# A minibinder against a bacterial YgiT-type zinc finger protein

The starting design was a helical minibinder of 84 residues that lay against a bacterial YgiT-type zinc finger protein, mainly through its second and third helices and the adjoining loops. All structures here were computed, and each change in binding reflects a model's assessment of the predicted interface, not a measurement.

Target sequence: MTREYSACYFCGGEVKEQRLAREIWWQGTLHLIEGVPVGVCQQCGQKVILPEVAKVIDKMLVGEVSPDHFVQVPAYQFRDVEPVS

Starting design: SHHMTKDEFIEIIKKIFEEDLKELKEKKGWSDEDVENARNDFKYLAKALKNGIISATEFVGGLMQLLGQSSKKLVEVAKAYVNQ

Structure prediction before any mutation:
């Protein structure tokens, strides 16, 4: 389903929907939402988020929607590392 | 020299948004229902901004999309907030 966008209100360019991943820190936990519909101006690159999309993200974060899957994320403790020789 | 907090930014944007709604109702044929639906949409976008889910410019962009018009005051406040 494709959302309807007006022209970019920042620069007048055409706005097209892209499906983008968004990494969200929510209550101390990292969440990944894949395929978020984001309006992207083809001229200036400005992104816009429609209210209906914000509503869906809210439902996912508050737990009304179960995760589809989990991803593994490498975690590091910061430390100085030697240059590769 | 006072930096605008996120809560202050949202309140300033809300005031401008309400002026835009009044104009849309008076001059562009928006019904009371259209205005109330737009206020509800504002709440969801503002919640997303407050929770760090969307940026200030994504928020203002979303507001202008739901209003169906540009708003120079909304853009100017967003630029001031981002550039402070």
């Amino acid at each position: 389903m494709t959302r309807e966008y007006s022209a970019c209100y920042f620069c007048g360019g055409e706005v097209k929907e892209q499906r983008l991943a968004r990494e969200i820190w929510w209550q101390g936990t990292l969440h990944l939402i894949e395929g978020v519909p984001v309006g992207v101006c083809q001229q200036c690159g400005q992104k816009v988020i429609l209210p209906e999309v914000a509503k869906v993200i809210d439902k996912m974060l508050v737990g009304e929607v179960s995760p589809d899957h989990f991803v593994q994320v490498p975690a590091y403790q910061f430390r100085d590392v030697e240059p590769v020789s | 020299s006072h930096h605008m907090t996120k809560d202050e930014f949202i309140e300033i944007i809300k005031k401008i948004f309400e002026e835009d709604l009044k104009e849309l109702k008076e001059k562009k044929g928006w019904s009371d229902e259209d205005v109330e639906n737009a206020r509800n949409d504002f709440k969801y976008l503002a919640k997303a901004l407050k929770n760090g889910i969307i940026s200030a410019t994504e928020f203002v962009g979303g507001l202008m999309q739901l209003l169906g018009q540009s708003s120079k005051k909304l853009v100017e406040v967003a630029k001031a907030y981002v550039n402070q």

The binder's second helix covered target P51 and formed salt bridges from D41 to target K55 and from K47 to target D58. In the following loop, binder I53 nestled among target I24, I57 and L61. The third helix paired E58 with target R22 and set M64 against the target's aromatic Y9 and F10. Each candidate was built from the best design so far, called the working design, and compared with it.

## 1. D41Y and E58D

The first candidate combined D41Y and E58D, and the modelled interaction became much weaker. Both binder positions had formed salt bridges, to target K55 and R22 respectively. Tyrosine removed one charge and aspartate shortened the reach of the other, but the complex could not be placed reliably enough to read new contacts.

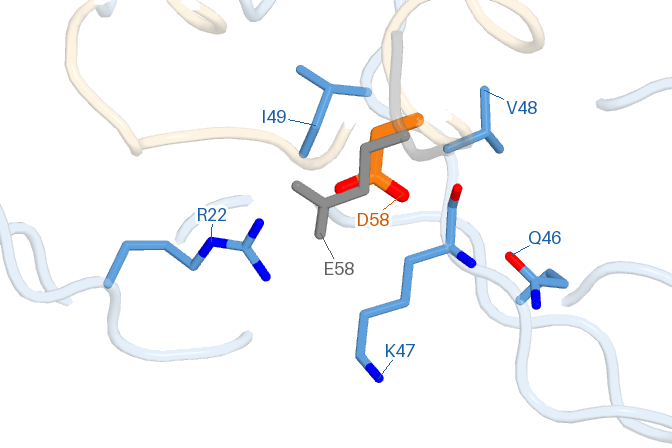
Binder E58D is shown near target R22, K47 and I49, with the old side chain gray, the new one orange and target residues blue. These views use one predicted model apiece and draw its polar contacts as dashes; the description keeps to bonds found in a majority of the models.

## 2. Y44I and E58D

Pairing Y44I with E58D gave a large predicted loss. Binder I44 kept the tyrosine's contact with target K55 and also reached P51. The aspartate still bridged to target R22 but no longer lay against K47 and I49, suggesting that glutamate's extra methylene mattered as well as its charge.

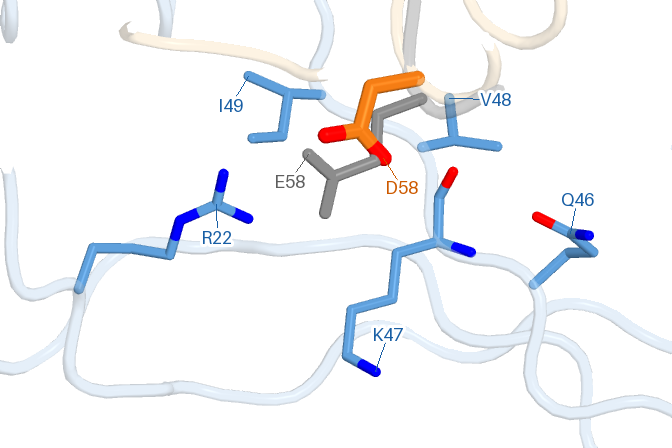
Binder E58D appears with target R22, K47 and I49.

## 3. I54M and Q65L

I54M and Q65L were predicted to be very harmful together. Methionine preserved the binder's contact with target I49. Leucine stayed against target Y9 and L50 but, lacking an amide, gave up the glutamine's hydrogen bond to the backbone of S6, a plausible source of the loss.

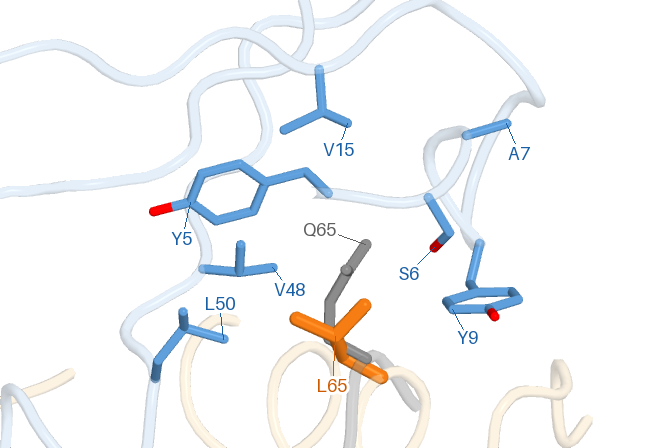
Binder Q65L is drawn beside target S6, Y9 and L50.

## 4. I54V and G62A

With I54V and G62A, the modelled interaction weakened sharply. Binder V54 still touched target I49, and A62, like the glycine, only grazed V48 and I49. Binder E58 lost its contact with I49 while small contacts appeared elsewhere, which hardly explained so large an effect.

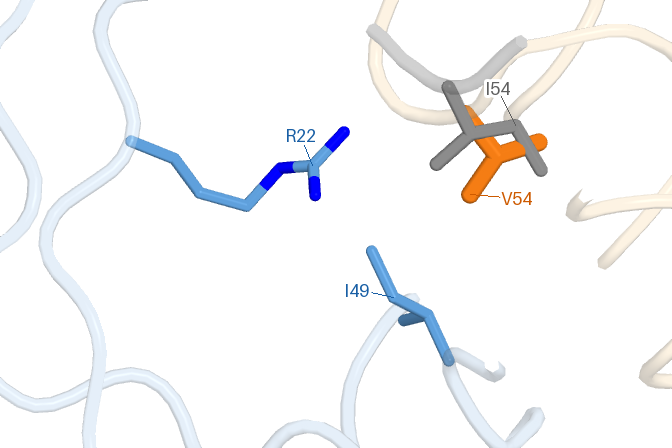
Binder I54V is shown with target R22 and I49.

## 5. E58N and Q69G

A large predicted loss followed E58N and Q69G. The neutral asparagine traded the salt bridge with target R22 for a hydrogen bond to the backbone of target K47. Glycine lost the loop's bond from position 69 to target Y9, and binder L66 and V75 left target P51 and F10. Lost charge and a looser loop may both have contributed.

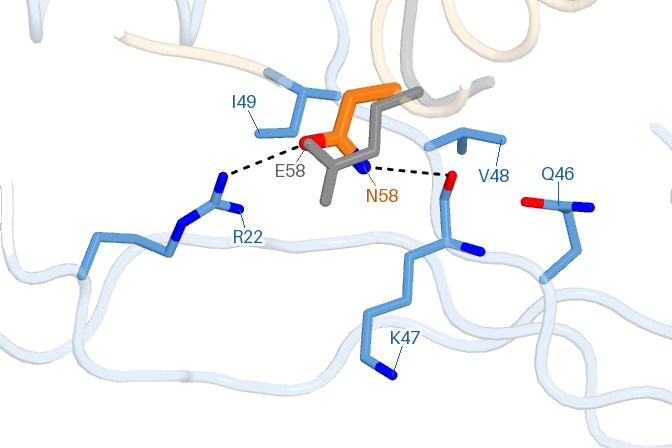
Binder E58N appears near target R22, K47 and I49.

## 6. D41P and L45M

D41P and L45M were predicted to be harmless, although with no advantage the pair was not kept. Both new side chains rested on target P51, as the old ones had. Proline could not maintain the salt bridge to target K55, so that bridge appeared dispensable.

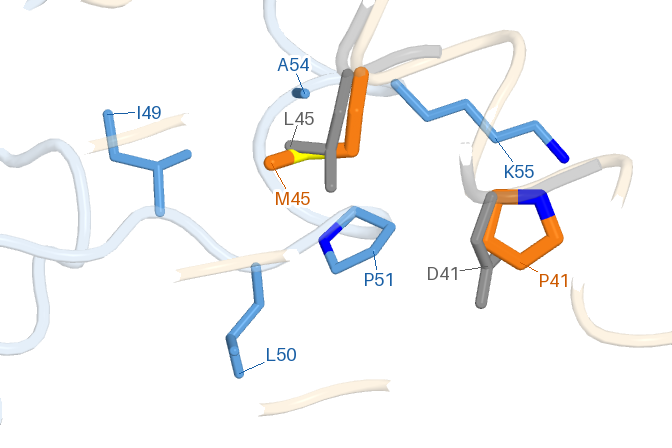
Binder L45M and D41P are drawn with target P51, A54 and K55.

## 7. D41G and G68Q

The modelled interaction held steady with D41G and G68Q, and the starting design remained the working design. Glycine lost the bridge to target K55 and scarcely reached P51, again suggesting that binder D41 contributed little. Binder Q68 kept the hydrogen bond to target Y9, which used the binder's backbone and needed no particular side chain.

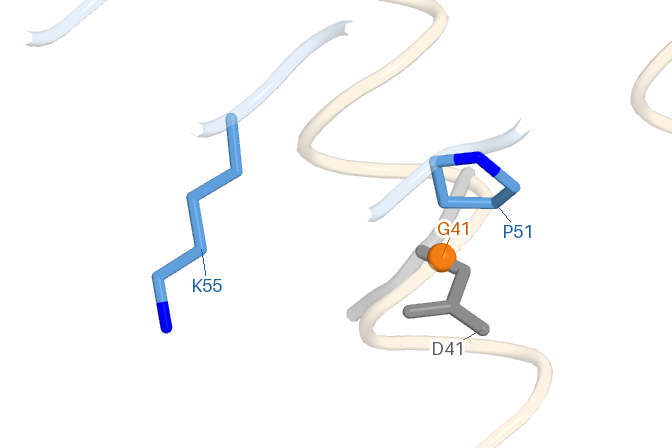
Binder D41G is shown beside target P51 and K55.

## 8. I53V and Q65L

Combining I53V with Q65L was predicted to be strongly harmful. The shorter valine kept its backbone bond to target R22 but fell short of L61. Leucine touched target Y5, Y9, V48 and L50, yet again lacked the bond to S6. The extra nonpolar contact apparently did not compensate for what the pair removed.

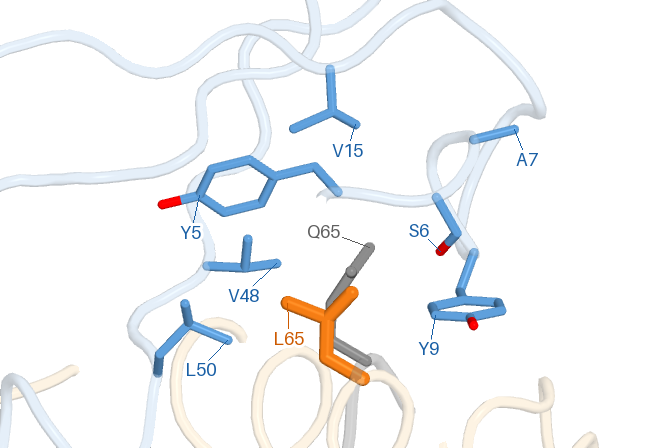
Binder Q65L appears among target Y5, S6, Y9, V48 and L50.

## 9. K47E and V75I

K47E and V75I made the modelled interaction weaker. Binder I75 met target F10 just as valine had. The charge reversal was the likelier cause: it replaced the lysine that paired with target D58 with a like-charged glutamate, which found no lasting contact.

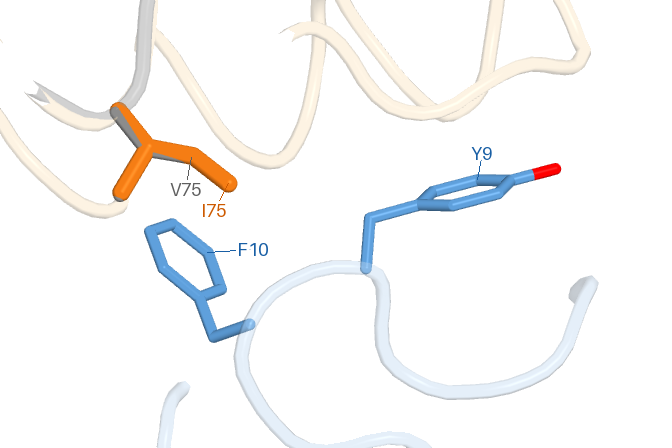
Binder V75I is drawn with target Y9 and F10.

## 10. L45N and S70Y

The candidate carrying L45N and S70Y showed a steep predicted loss. Binder N45 stayed on target P51 and added a hydrogen bond to the backbone of I49, while Y70 lay against target Y9 as serine had. Burying a polar amide may have been costly, but the contacts gave no clear explanation.

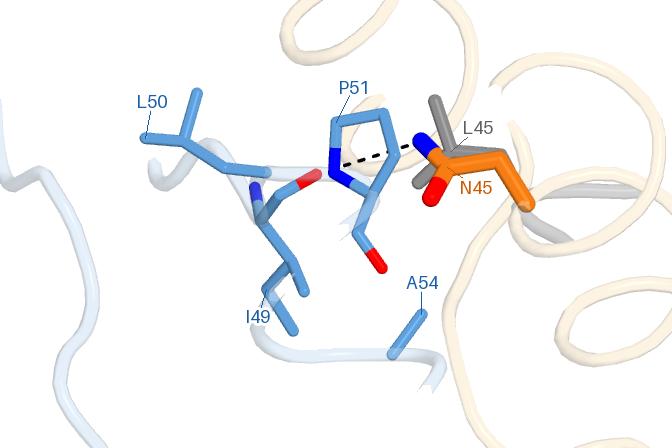
Binder L45N is shown near target I49, L50 and P51.

## 11. N40W and L45Y

N40W and L45Y left the modelled interaction far weaker. Binder N40 had only brushed target K55, and tryptophan found no stable partner. Tyrosine kept P51 and bonded to the target's I49 backbone, but binder I53 lost target I24 and Q65 lost its packing on target S6. The larger rings may have shifted the binder's seating.

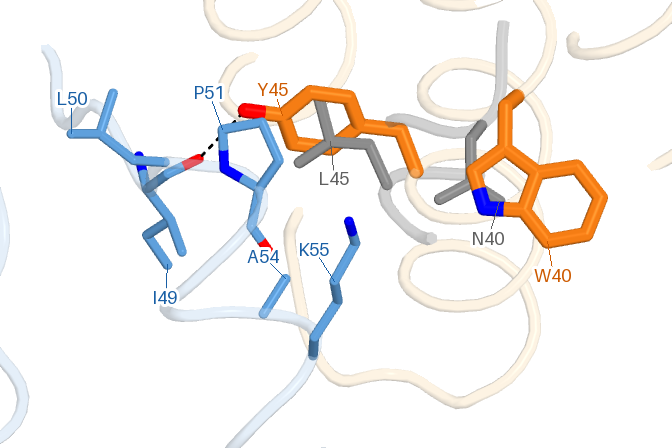
Binder L45Y and N40W appear with target I49, P51 and K55.

## 12. N51D and E58Y

Introducing N51D and E58Y brought a severe predicted loss. No dependable arrangement of the complex emerged, so the new contacts were unknown. Binder N51, which had leaned on target W26, acquired a charge, while position 58 lost the charge that had paired with target R22.

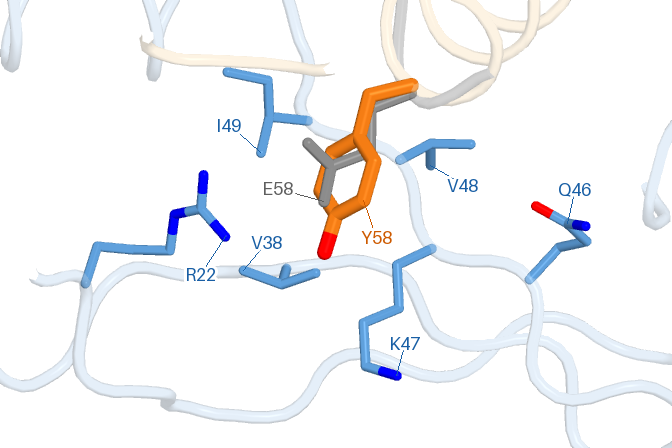
Binder E58Y is drawn near target R22, K47 and I49.

## 13. G61A and Q69M

With G61A and Q69M, the modelled interaction became stronger, and this candidate became the working design. Binder G61 had hardly reached the target, whereas alanine's methyl group settled against target F10 and Q46. Methionine lost the backbone bond to target Y9; elsewhere, binder Q65 gained target V48 and E58 lost I49. Filling a small gap with a helix-favoring residue was the likeliest benefit, though alanine was not tested alone.

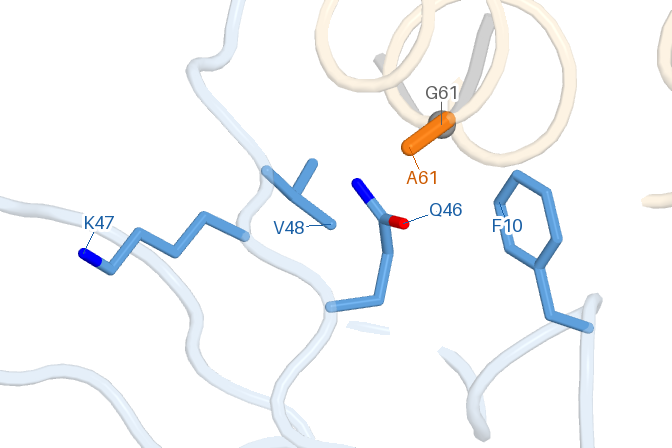
Binder G61A is shown with target F10, Q46 and V48.

## 14. G62Y and M64V

G62Y and M64V produced a large predicted loss. Tyrosine reached target V48, L50 and P51 from a position that had made almost no contact, while valine kept Y9 but lost F10. The salt bridge from binder K47 to target D58 also broke, as might happen if the ring wedged the partners apart.

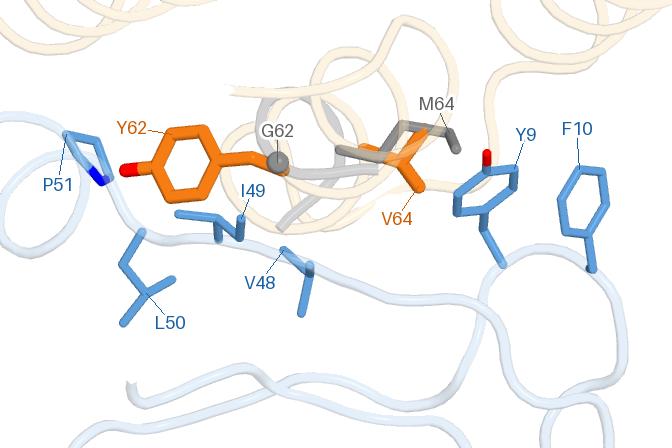
Binder G62Y and M64V appear with target Y9, F10, V48, L50 and P51.

## 15. E58Q and Q65E

E58Q together with Q65E was predicted to be very harmful. Binder Q58 still touched target K47 but forfeited the salt bridge to R22. Binder E65 bonded to both the backbone and side chain of target S6, although G68 lost its bond to target Y9. Moving the negative charge away from the arginine probably outweighed the added bonding.

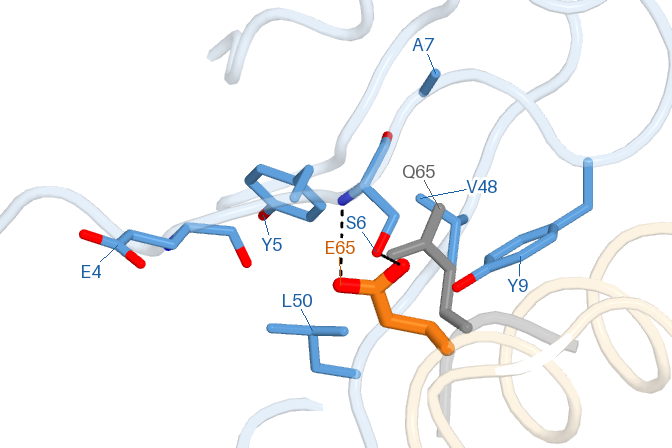
Binder Q65E is drawn beside target Y5, S6, Y9 and L50.

## 16. K47H and M64V

The modelled interaction weakened with K47H and M64V. Histidine offered target D58 a hydrogen bond in place of a salt bridge, and valine again missed target F10. Binder G68 also lost its bond to target Y9. Both shorter side chains seemed to be poorer partners, but their effects could not be separated.

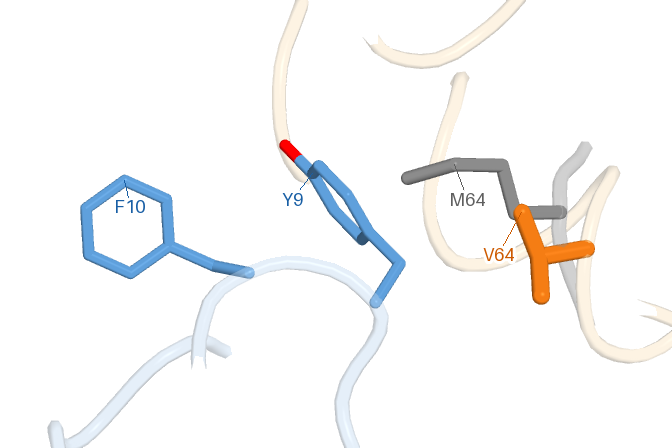
Binder M64V is shown with target Y9 and F10.

## 17. A61V and M69L

A61V and M69L resulted in a heavy predicted loss. Leucine, like methionine, only skimmed target Y9. Valine added target V48 to alanine's contacts, but binder M64 lost target F10, E58 lost target K47, and G68 lost its bond to Y9. The gap that accepted a methyl group was probably too tight for a branched side chain.

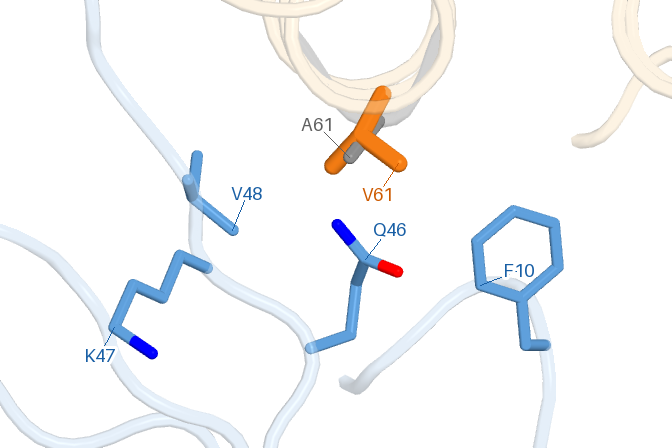
Binder A61V appears near target F10, Q46 and V48.

## 18. Y44I and T57L

Y44I and T57L gave a predicted gain, and both were retained. Isoleucine again added target P51 to the contact with K55, while leucine lost threonine's hydrogen bond to target Q46 and sat only lightly against F10 and Q46. Binder N51 gained a hydrogen bond to target D58, which I53 now also touched. Neither substitution was isolated, but the result suggested that E58D had driven the loss in the second candidate.

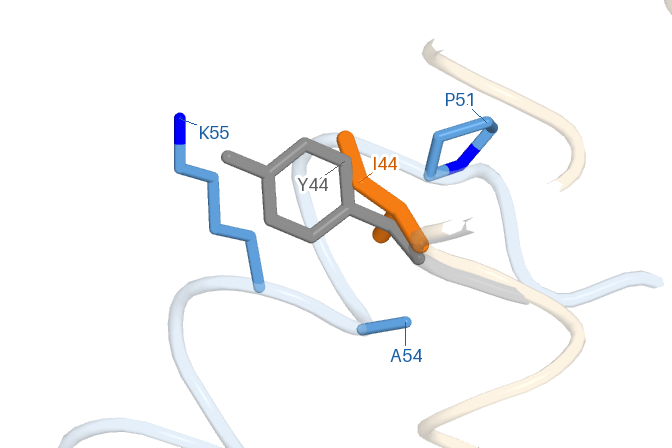
Binder Y44I is drawn with target P51, A54 and K55.

## What the target asked of a binder

The best design overall carried Y44I, T57L, G61A and Q69M. Its interface was predicted with confidence, and its modelled interaction was much stronger than that of the starting design.

Final design: SHHMTKDEFIEIIKKIFEEDLKELKEKKGWSDEDVENARNDFKILAKALKNGIISALEFVAGLMQLLGMSSKKLVEVAKAYVNQ

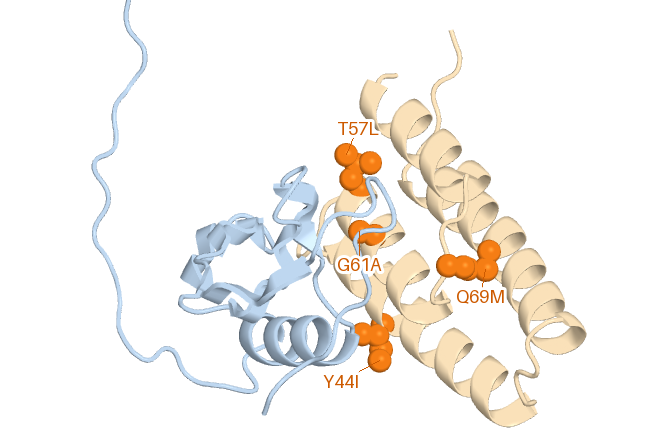
The whole final complex is shown with the target pale blue, the binder pale orange and side chains that differ from the start as orange spheres.

Because substitutions came in pairs, the preferences at single positions remained inferences. The predictions favored glutamate at binder position 58, facing target R22, and lysine at 47, facing target D58. They also favored glutamine at 65 for the backbone of target S6. Every candidate that altered one of these residues had a weaker modelled interaction, whereas the salt bridge from binder D41 was expendable.

Around these polar anchors, the predictions favored well-fitted nonpolar side chains: isoleucine at 53 against target I24, I57 and L61, and at 54 against I49; isoleucine at 44 and leucine or methionine at 45 over target P51; and methionine at 64 spanning target Y9 and F10. The third helix fared best with alanine at 61 and glycine at 62. The changes to avoid were added bulk at those two positions, shortened side chains at 53, 54 or 64, and polar groups at 45, even where they brought new contacts.